Researcher: How does a small protein grip a surface where leucine, proline and cysteine lie among charged side chains that prefer water? That is the problem at this site on molybdopterin adenylyltransferase from the Terrabacteria group.

The target sequence is: MLTAKVITVSDRSFCGEREDLSGPAVKNLLERAGYAVGAVEVLPDEQPRIESALIHAADEEKLALIVTTGGTGFAPRDVTPEATIKVCEKLAPGIPEAMRAASMQITPKACLSRAAAGIRGTSLIINLPGSPKGACENLQAVLEPIEHGIYILQGGKE

The starting binder, a 75-residue minibinder, is: GKSILELFAAFFGLDPDEARAIMRQIDDDREPFEEFFDFYQNVDWDDPTPEEAARFLAFFREVNRAIDELEARQQ

Structure prediction before any mutation:
């Protein structure tokens, strides 16, 4: 069973001013897809803390899939892609391309996503939009192919 | 586009038969699925109101409860 972690990046959710809707929804979708998912972690929109959480999940917990939700837009404090790019050893640009392509069929605003995806060690890291609708739609678009990619990353063979 | 059934199934990670069973179970008891779907498509998910968030969470819990019941009957 592949392991996963969901990290919600939201200043308002972190300080308790806004209930986290996206983290639980993404966790549920991953569990239905067969992942073992721990408790959702909520972080503020602070790049060093996002980096530290991603590194810990990849290096210490050695989780197969790490997904973030939030911090991928144009707001001044949106830094999740920058944190992700900084901690990844390889980028996987086809994943956010596929997510944007699918989302463009629903809304032209999808072109404003700055989501990234990459590899650190044996972990795949993917940024999702901050809304439950957007996060689940984006993740669903790539669930099947990333399962195969993670299998290879974890030492599997074609 | 995609049918309401397909979008529901995708969001909750269900196959079509599971999605139909769940939709049938919740349709008459709490909130018509079509009314929820219309609500779901029209919320500004970048800034939902507390009332909209509560409505989403209530539906989310009800669906997951129905899924758990369905899985228990199949085992």
């Amino acid at each position: 069973m592949l392991t996963a972690k969901v990290i919600t990046v939201s200043d308002r959710s972190f300080c308790g001013e806004r209930e986290d809707l996206s983290g639980p929804a993404v966790k549920n979708l991953l569990e239905r897809a067969g992942y073992a998912v721990g408790a959702v972690e909520v972080l503020p929109d602070e790049q060093p803390r996002i980096e530290s959480a991603l590194i810990h999940a990849a290096d210490e917990e050695k989780l197969a899939l790490i997904v973030t939700t939030g911090g991928t837009g144009f707001a001044p404090r949106d830094v999740t892609p920058e944190a992700t790019i900084k901690v990844c050893e390889k980028l996987a640009p086809g994943i956010p391309e596929a997510m944007r392509a699918a989302s463009m069929q629903i809304t032209p605003k999808a072109c404003l996503s700055r989501a990234a995806a990459g590899i650190r060690g044996t972990s795949l890291i993917i940024n999702l939009p901050g809304s439950p609708k957007g996060a689940c739609e984006n993740l669903q678009a790539v669930l099947e192919p990333i399962e195969h990619g993670i299998y290879i990353l974890q030492g599997g063979k074609e | 586009g995609k049918s309401i059934l397909e979008l529901f199934a995708a969001f909750f990670g269900l196959d079509p038969d599971e999605a139909r069973a769940i939709m049938r179970q919740i349709d008459d008891d709490r909130e018509p699925f079509e009314e929820f779907f219309d609500f779901y498509q029209n919320v500004d998910w970048d800034d939902p109101t507390p009332e909209e968030a509560a409505r989403f969470l209530a539906f989310f819990r009800e669906v997951n409860r129905a899924i758990d019941e369905l899985e228990a009957r199949q085992q």

Modeller: All the structures and outcomes here are computed predictions, plausible but unverified by measurement.

Researcher: The binder's N64, in helix 4, grazes the target's N28. Does N64Y outperform the running best, our starting design?

Modeller: No, it is predicted to underperform, and no reliable bound arrangement emerges. An aromatic ring may be too bulky here. We keep N64.

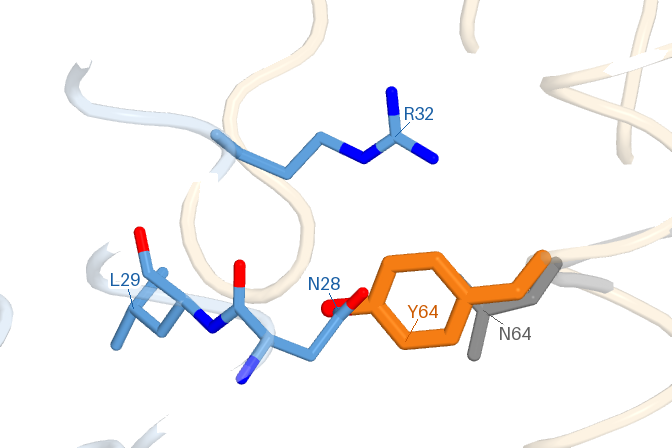
N64Y overlaid on the earlier pose near target N28, L29 and R32, with the old side chain gray, the new one orange and target residues blue. Throughout, dashed lines are the polar contacts of just the one model drawn; only those that persist from model to model count as bonds in the text.

Researcher: The binder's Y40, in helix 3, rests against target K133. How does Y40L affect affinity?

Modeller: Predicted affinity increases. Leucine only brushes K133, and binder W45 loses its contact with that lysine, while binder P48 settles against target R18. The smaller side chain may let the neighboring loop sit more comfortably. Y40L joins the running best.

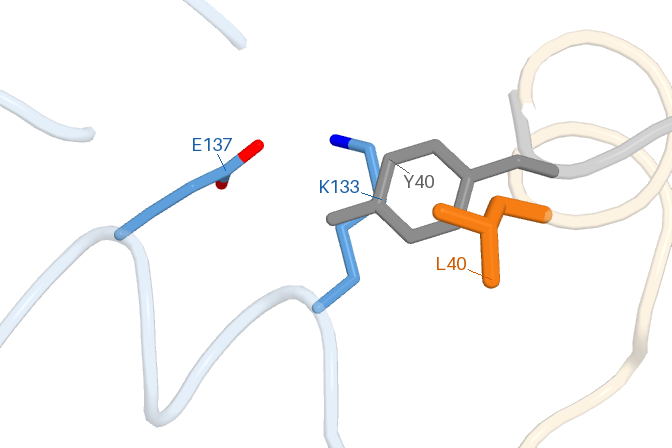
Y40L with target K133 and E137.

Researcher: Next door, binder Q41 hardly reaches target K133. Does Q41N hurt binding?

Modeller: No, predicted binding is essentially unchanged. The shorter amide hydrogen-bonds to K133, but a salt bridge between binder E18 and target R32 disappears, perhaps offsetting it. Q41 stays.

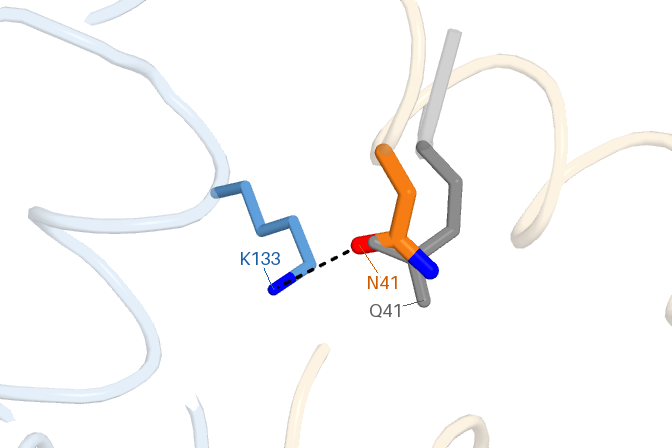
Q41N with target K133.

Researcher: In helix 4, binder A53 touches target L21, and binder F56 lies against L21 and P132. Is A53Q+F56K tighter, looser or the same?

Modeller: Much looser in the prediction, with no dependable placement of the binder. Putting a charge where a ring covers nonpolar surface is probably costly, though this pair alone cannot assign blame. Neither mutation is kept.

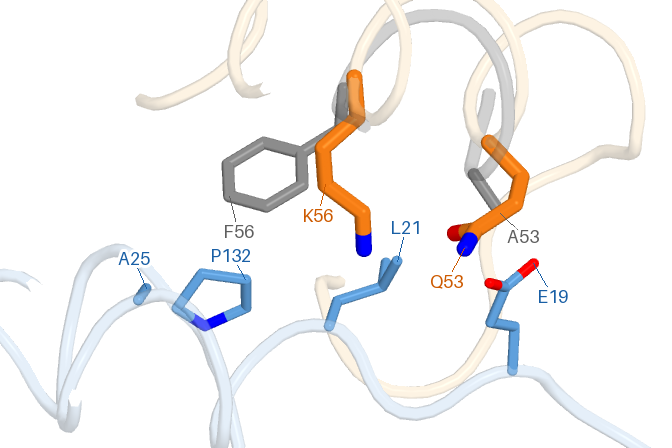
A53Q+F56K overlaid on the earlier pose, with target E19, L21, A25 and P132.

Researcher: Binder F11, in helix 1, sits against target C136. Does F11Y outperform the running best?

Modeller: No, it is predicted to underperform badly, and its position on the target becomes uncertain. Tyrosine adds only a hydroxyl, which suggests a snug site with no room or partner for one. We keep F11.

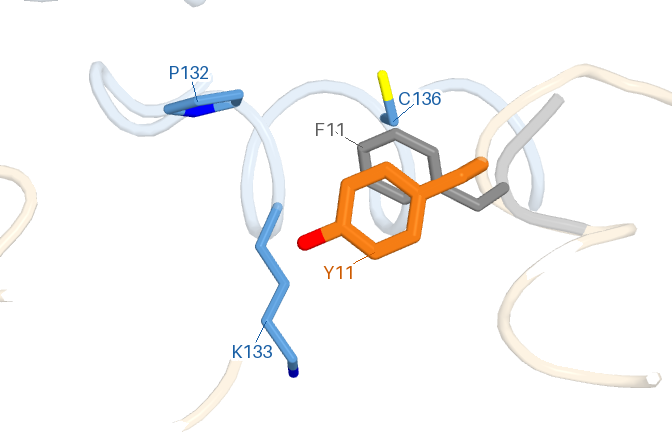
F11Y with target P132, K133 and C136.

Researcher: What does A53Q alone do to affinity, replacing that binder alanine against target L21?

Modeller: It has no discernible predicted effect. Glutamine still touches L21 and hydrogen-bonds to the backbone of target E19, while binder I67 loses contact with target R32. A53 stays. This tolerance points to F56K as the likely problem in the earlier pair.

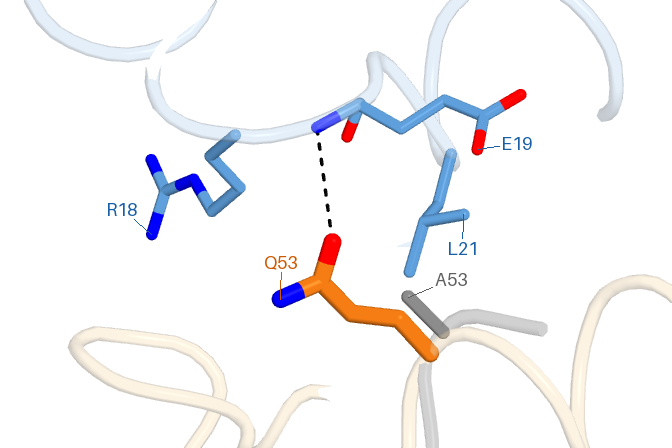
A53Q with target R18, E19 and L21.

Researcher: Binder L57, in helix 4, leans on target E19 and L21. Does L57V hurt binding?

Modeller: Yes, it is predicted to hurt, leaving no trustworthy docked structure. Valine is shorter and less suited to helices, so it may miss the surface leucine reaches. L57 remains.

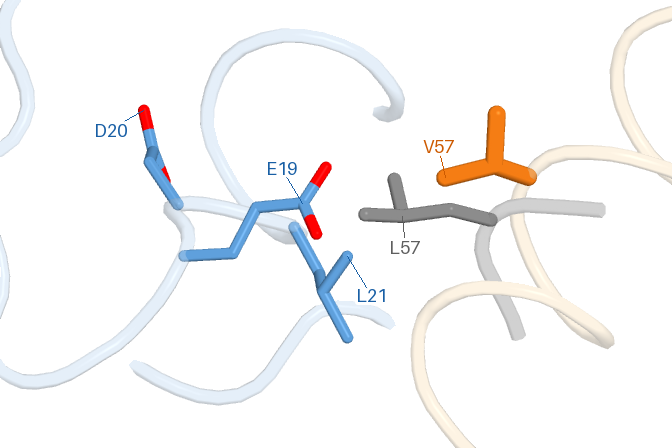
L57V with target E19, D20 and L21.

Researcher: Binder Q41 skims target K133, and binder R61, in helix 4, has no consistent target partner. What is the verdict on Q41N+R61N?

Modeller: Much tighter, as modelled. N41 both hydrogen-bonds to K133 and nestles against it, while N61 makes no lasting contact. Since Q41N alone made no difference, R61N seems to matter, by itself or in combination. Removing a positive charge might help near a site rich in arginine and lysine, but the contacts do not establish that. Both mutations enter the running best.

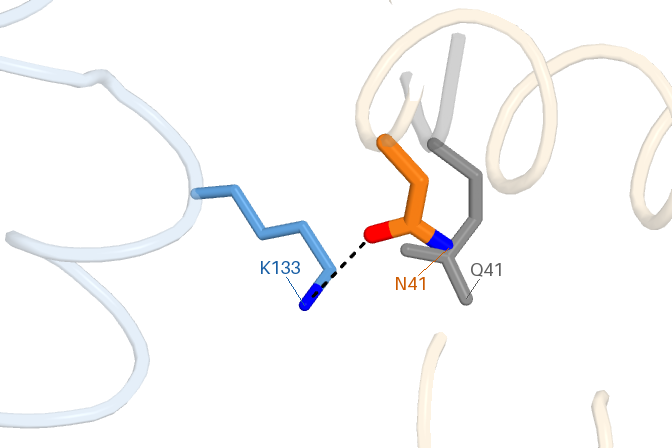
Q41N, from Q41N+R61N, with target K133.

Researcher: Binder A10, in helix 1, lightly touches target L29 and Q140. Does A10F outperform the running best?

Modeller: No, it is predicted to underperform. Yet the ring lies against target E137 and Q140, its backbone hydrogen-bonds to Q140, and binder N64 gains a hydrogen bond to target N28. These added contacts leave the decline unexplained. We keep A10.

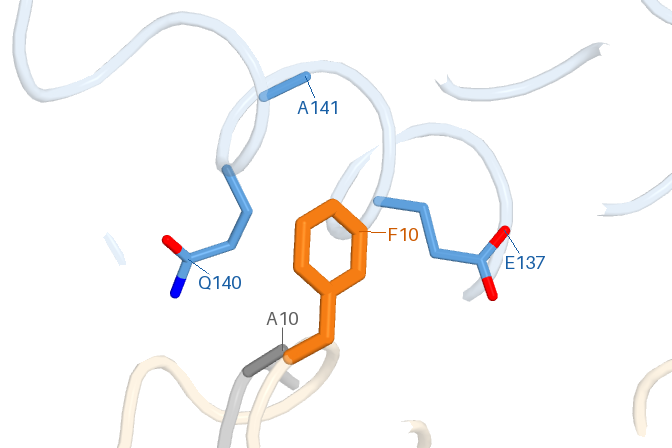
A10F with target E137, Q140 and A141.

Researcher: Binder R55, in helix 4, has no regular contact with the target. How does R55E affect affinity?

Modeller: There is no discernible effect on predicted affinity. Glutamate finds no partner either, so this position probably faces solvent. Making the binder less positive is evidently not enough everywhere. R55 stays.

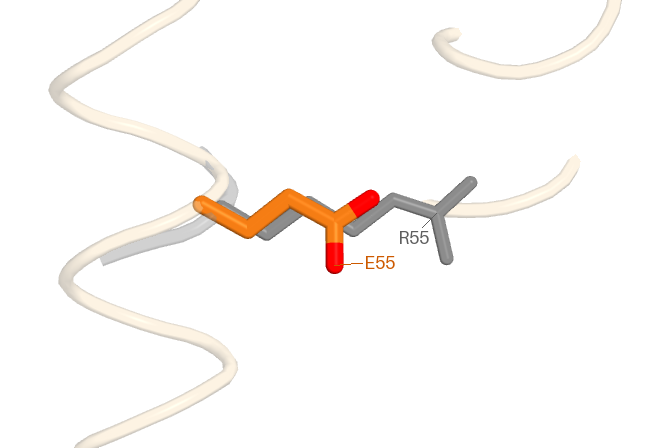
R55E, with no target residue close enough to show.

Researcher: Binder A53 still rests on target L21. Does A53Q hurt now that N41 and N61 are present?

Modeller: No, computed binding is again essentially unchanged. Glutamine keeps the L21 contact and bonds to the target's E19 backbone. That bond may merely repay the cost of taking the amide out of water. We retain alanine.

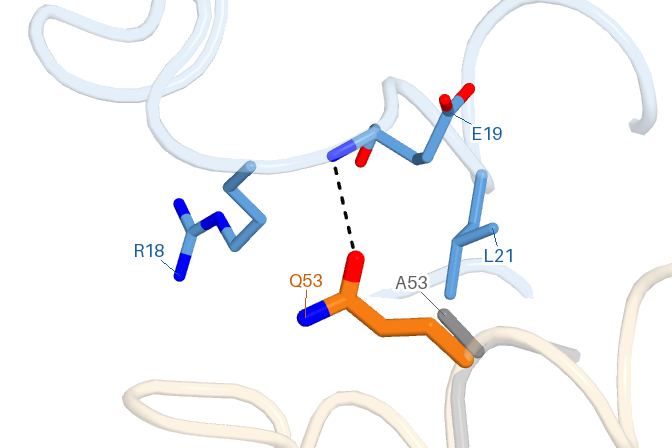
A53Q with target R18, E19 and L21.

Researcher: Neither P50 nor E62, both in the binder's helix 4, holds a contact with the target. Is P50K+E62R tighter, looser or the same?

Modeller: The same, by prediction. Neither new side chain engages the target, which probably explains why the added positive charge is tolerated. The running best is unchanged.

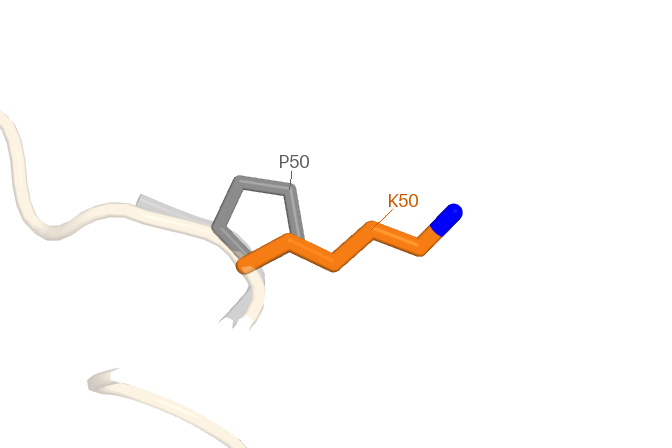
P50K, from P50K+E62R, with no target residue close enough to show.

Researcher: Binder G13, in a loop, grazes target L29 and R32, while binder N41 touches and hydrogen-bonds to target K133. Does G13A+N41S outperform the running best?

Modeller: No, it is predicted to fall far short. A13 brushes L29, R32 and also target Q140, while S41 loses the hydrogen bond and scarcely reaches K133. Binder N64 gains a bond to target N28. Serine may be too short, or the loop may need glycine's backbone freedom; the pair cannot separate these. Both mutations are dropped.

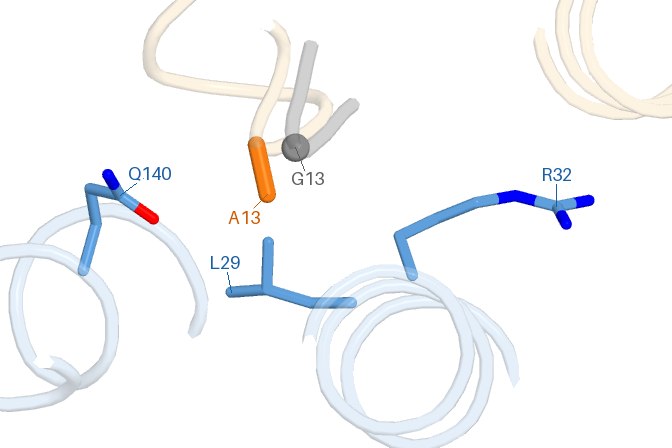
G13A, from G13A+N41S, with target L29, R32 and Q140.

Researcher: Binder D46, in the loop before helix 4, makes backbone hydrogen bonds with target R12 and R18. How does D46E affect affinity?

Modeller: No discernible change is predicted. Glutamate preserves both bonds and the negative charge, so the extra length seems unimportant. D46 stays.

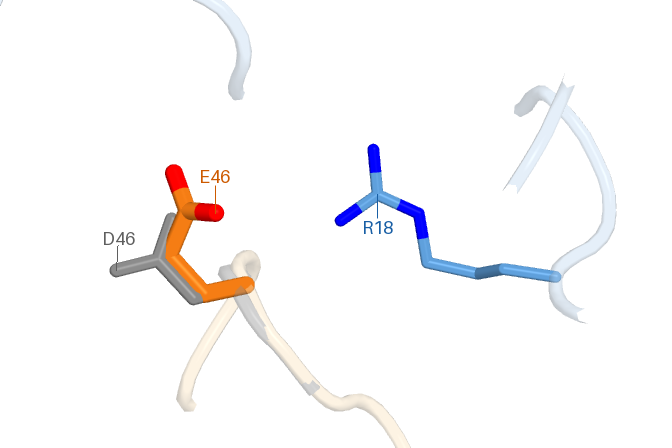
D46E with target R18.

Researcher: Binder N64 makes only glancing contact with target N28. Does N64V hurt binding?

Modeller: No, it is predicted to help. Valine also just brushes N28, but binder F12 gains a backbone hydrogen bond to that residue, and binder D47 forms a salt bridge with target R18. A compact nonpolar group may let the surfaces settle together where tyrosine's bulk does not. N64V is carried forward.

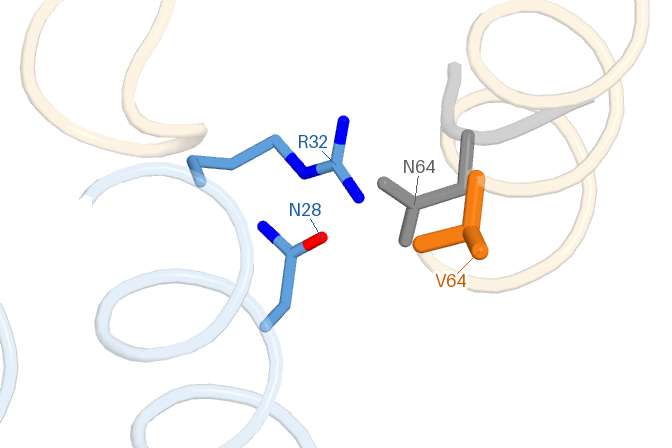
N64V with target N28 and R32.

Researcher: In helix 4, binder F60 covers target P24, A25 and N28, and binder E71 forms a salt bridge with target R32. What is the verdict on F60A+E71P?

Modeller: Far looser in the prediction, with no convincing bound structure. Alanine removes a broad nonpolar surface, while proline removes a charge and can disrupt the helix. Either or both could be responsible, and neither is kept.

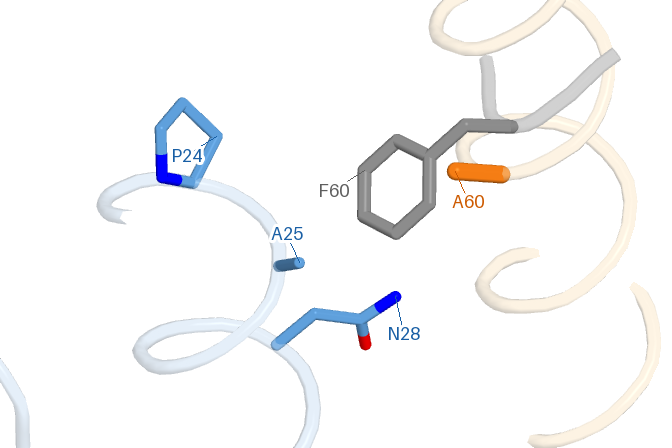
F60A, from F60A+E71P, with target P24, A25 and N28.

Researcher: Binder F11 now contacts both P132 and C136 on the target. Does F11L outperform the running best?

Modeller: No, it is predicted to underperform by a wide margin. Leucine keeps C136 but misses P132, and binder F12 loses its backbone bond to target N28. Together with the tyrosine result, this suggests the site needs phenylalanine's particular size and shape. F11 stays.

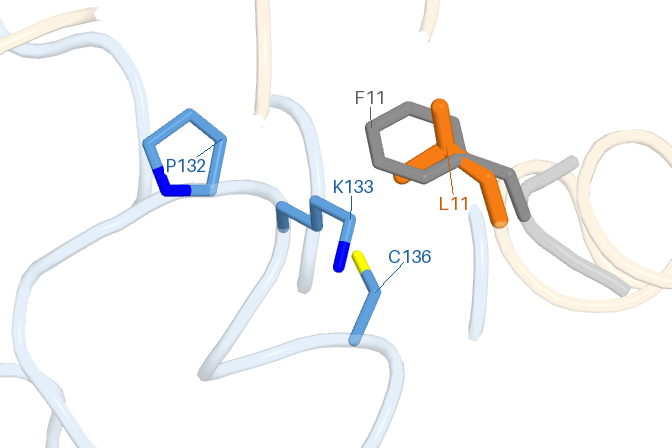
F11L with target P132, K133 and C136.

Researcher: In helix 1, binder F8 has no persistent target contact, and binder A10 now makes a backbone hydrogen bond with target Q140. How does F8T+A10F affect affinity?

Modeller: Predicted affinity increases, and both mutations are kept. T8 stays clear of the target, while F10 retains the bond and lies against target E137 and Q140. Those same contacts accompanied a decline with A10F alone. Removing the ring at position 8 may let helix 1 adjust, but V64 is also new since then, so the credit cannot be assigned.

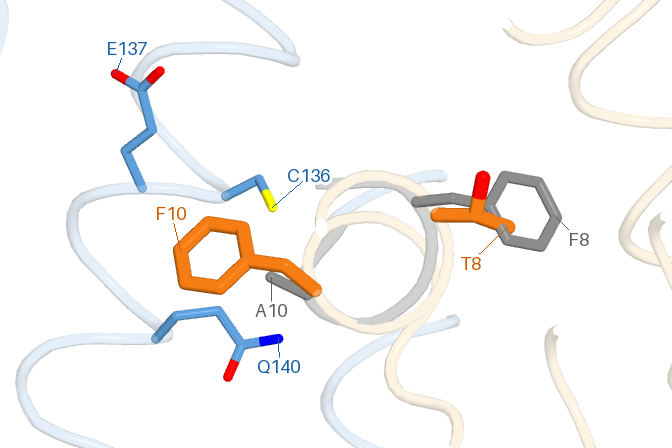
F8T+A10F with target C136, E137 and Q140.

Researcher: Which design is best overall?

Modeller: That last variant, which carries F8T+A10F+Y40L+Q41N+R61N+N64V. It is predicted to bind far better than the starting design, and its interface is modelled with confidence.

Its sequence is: GKSILELTAFFFGLDPDEARAIMRQIDDDREPFEEFFDFLNNVDWDDPTPEEAARFLAFFNEVVRAIDELEARQQ

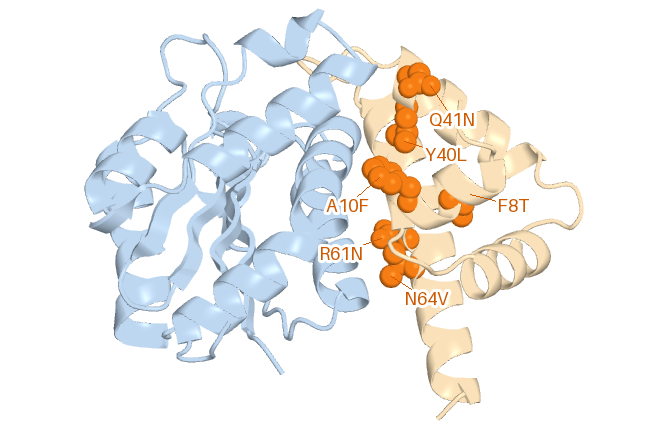
The final complex, with the target pale blue, the binder pale orange and side chains that differ from the start as orange spheres.

Researcher: What does this target want from a binder?

Modeller: The predictions favor a closely fitted nonpolar core. Binder F11 meets target C136, and binder W45, A53, F56 and L57 gather around target L21, with W45 and F56 also covering P132. Binder F60 spans target P24, A25 and N28, with compact V64 against N28.

At the rim, the predicted complex pairs acids with arginines: binder D47 with target R12, and binder E71 with target R32. Binder P48 and I67 rest on target R18 and R32 respectively, and binder F12 makes a backbone bond to target N28. Leucine is favored over tyrosine at binder position 40. N41 with N61, and F10 with T8, are supported only as pairs, and N41's bond to target K133 is not among the final design's main contacts.

The predictions argue against tyrosine or leucine at binder position 11, valine at 57, tyrosine at 64 and probably lysine at 56, as well as G13A+N41S and F60A+E71P. The charge changes at 50, 55 and 62 offer little, and an extra hydrogen bond alone is no assurance of tighter predicted binding.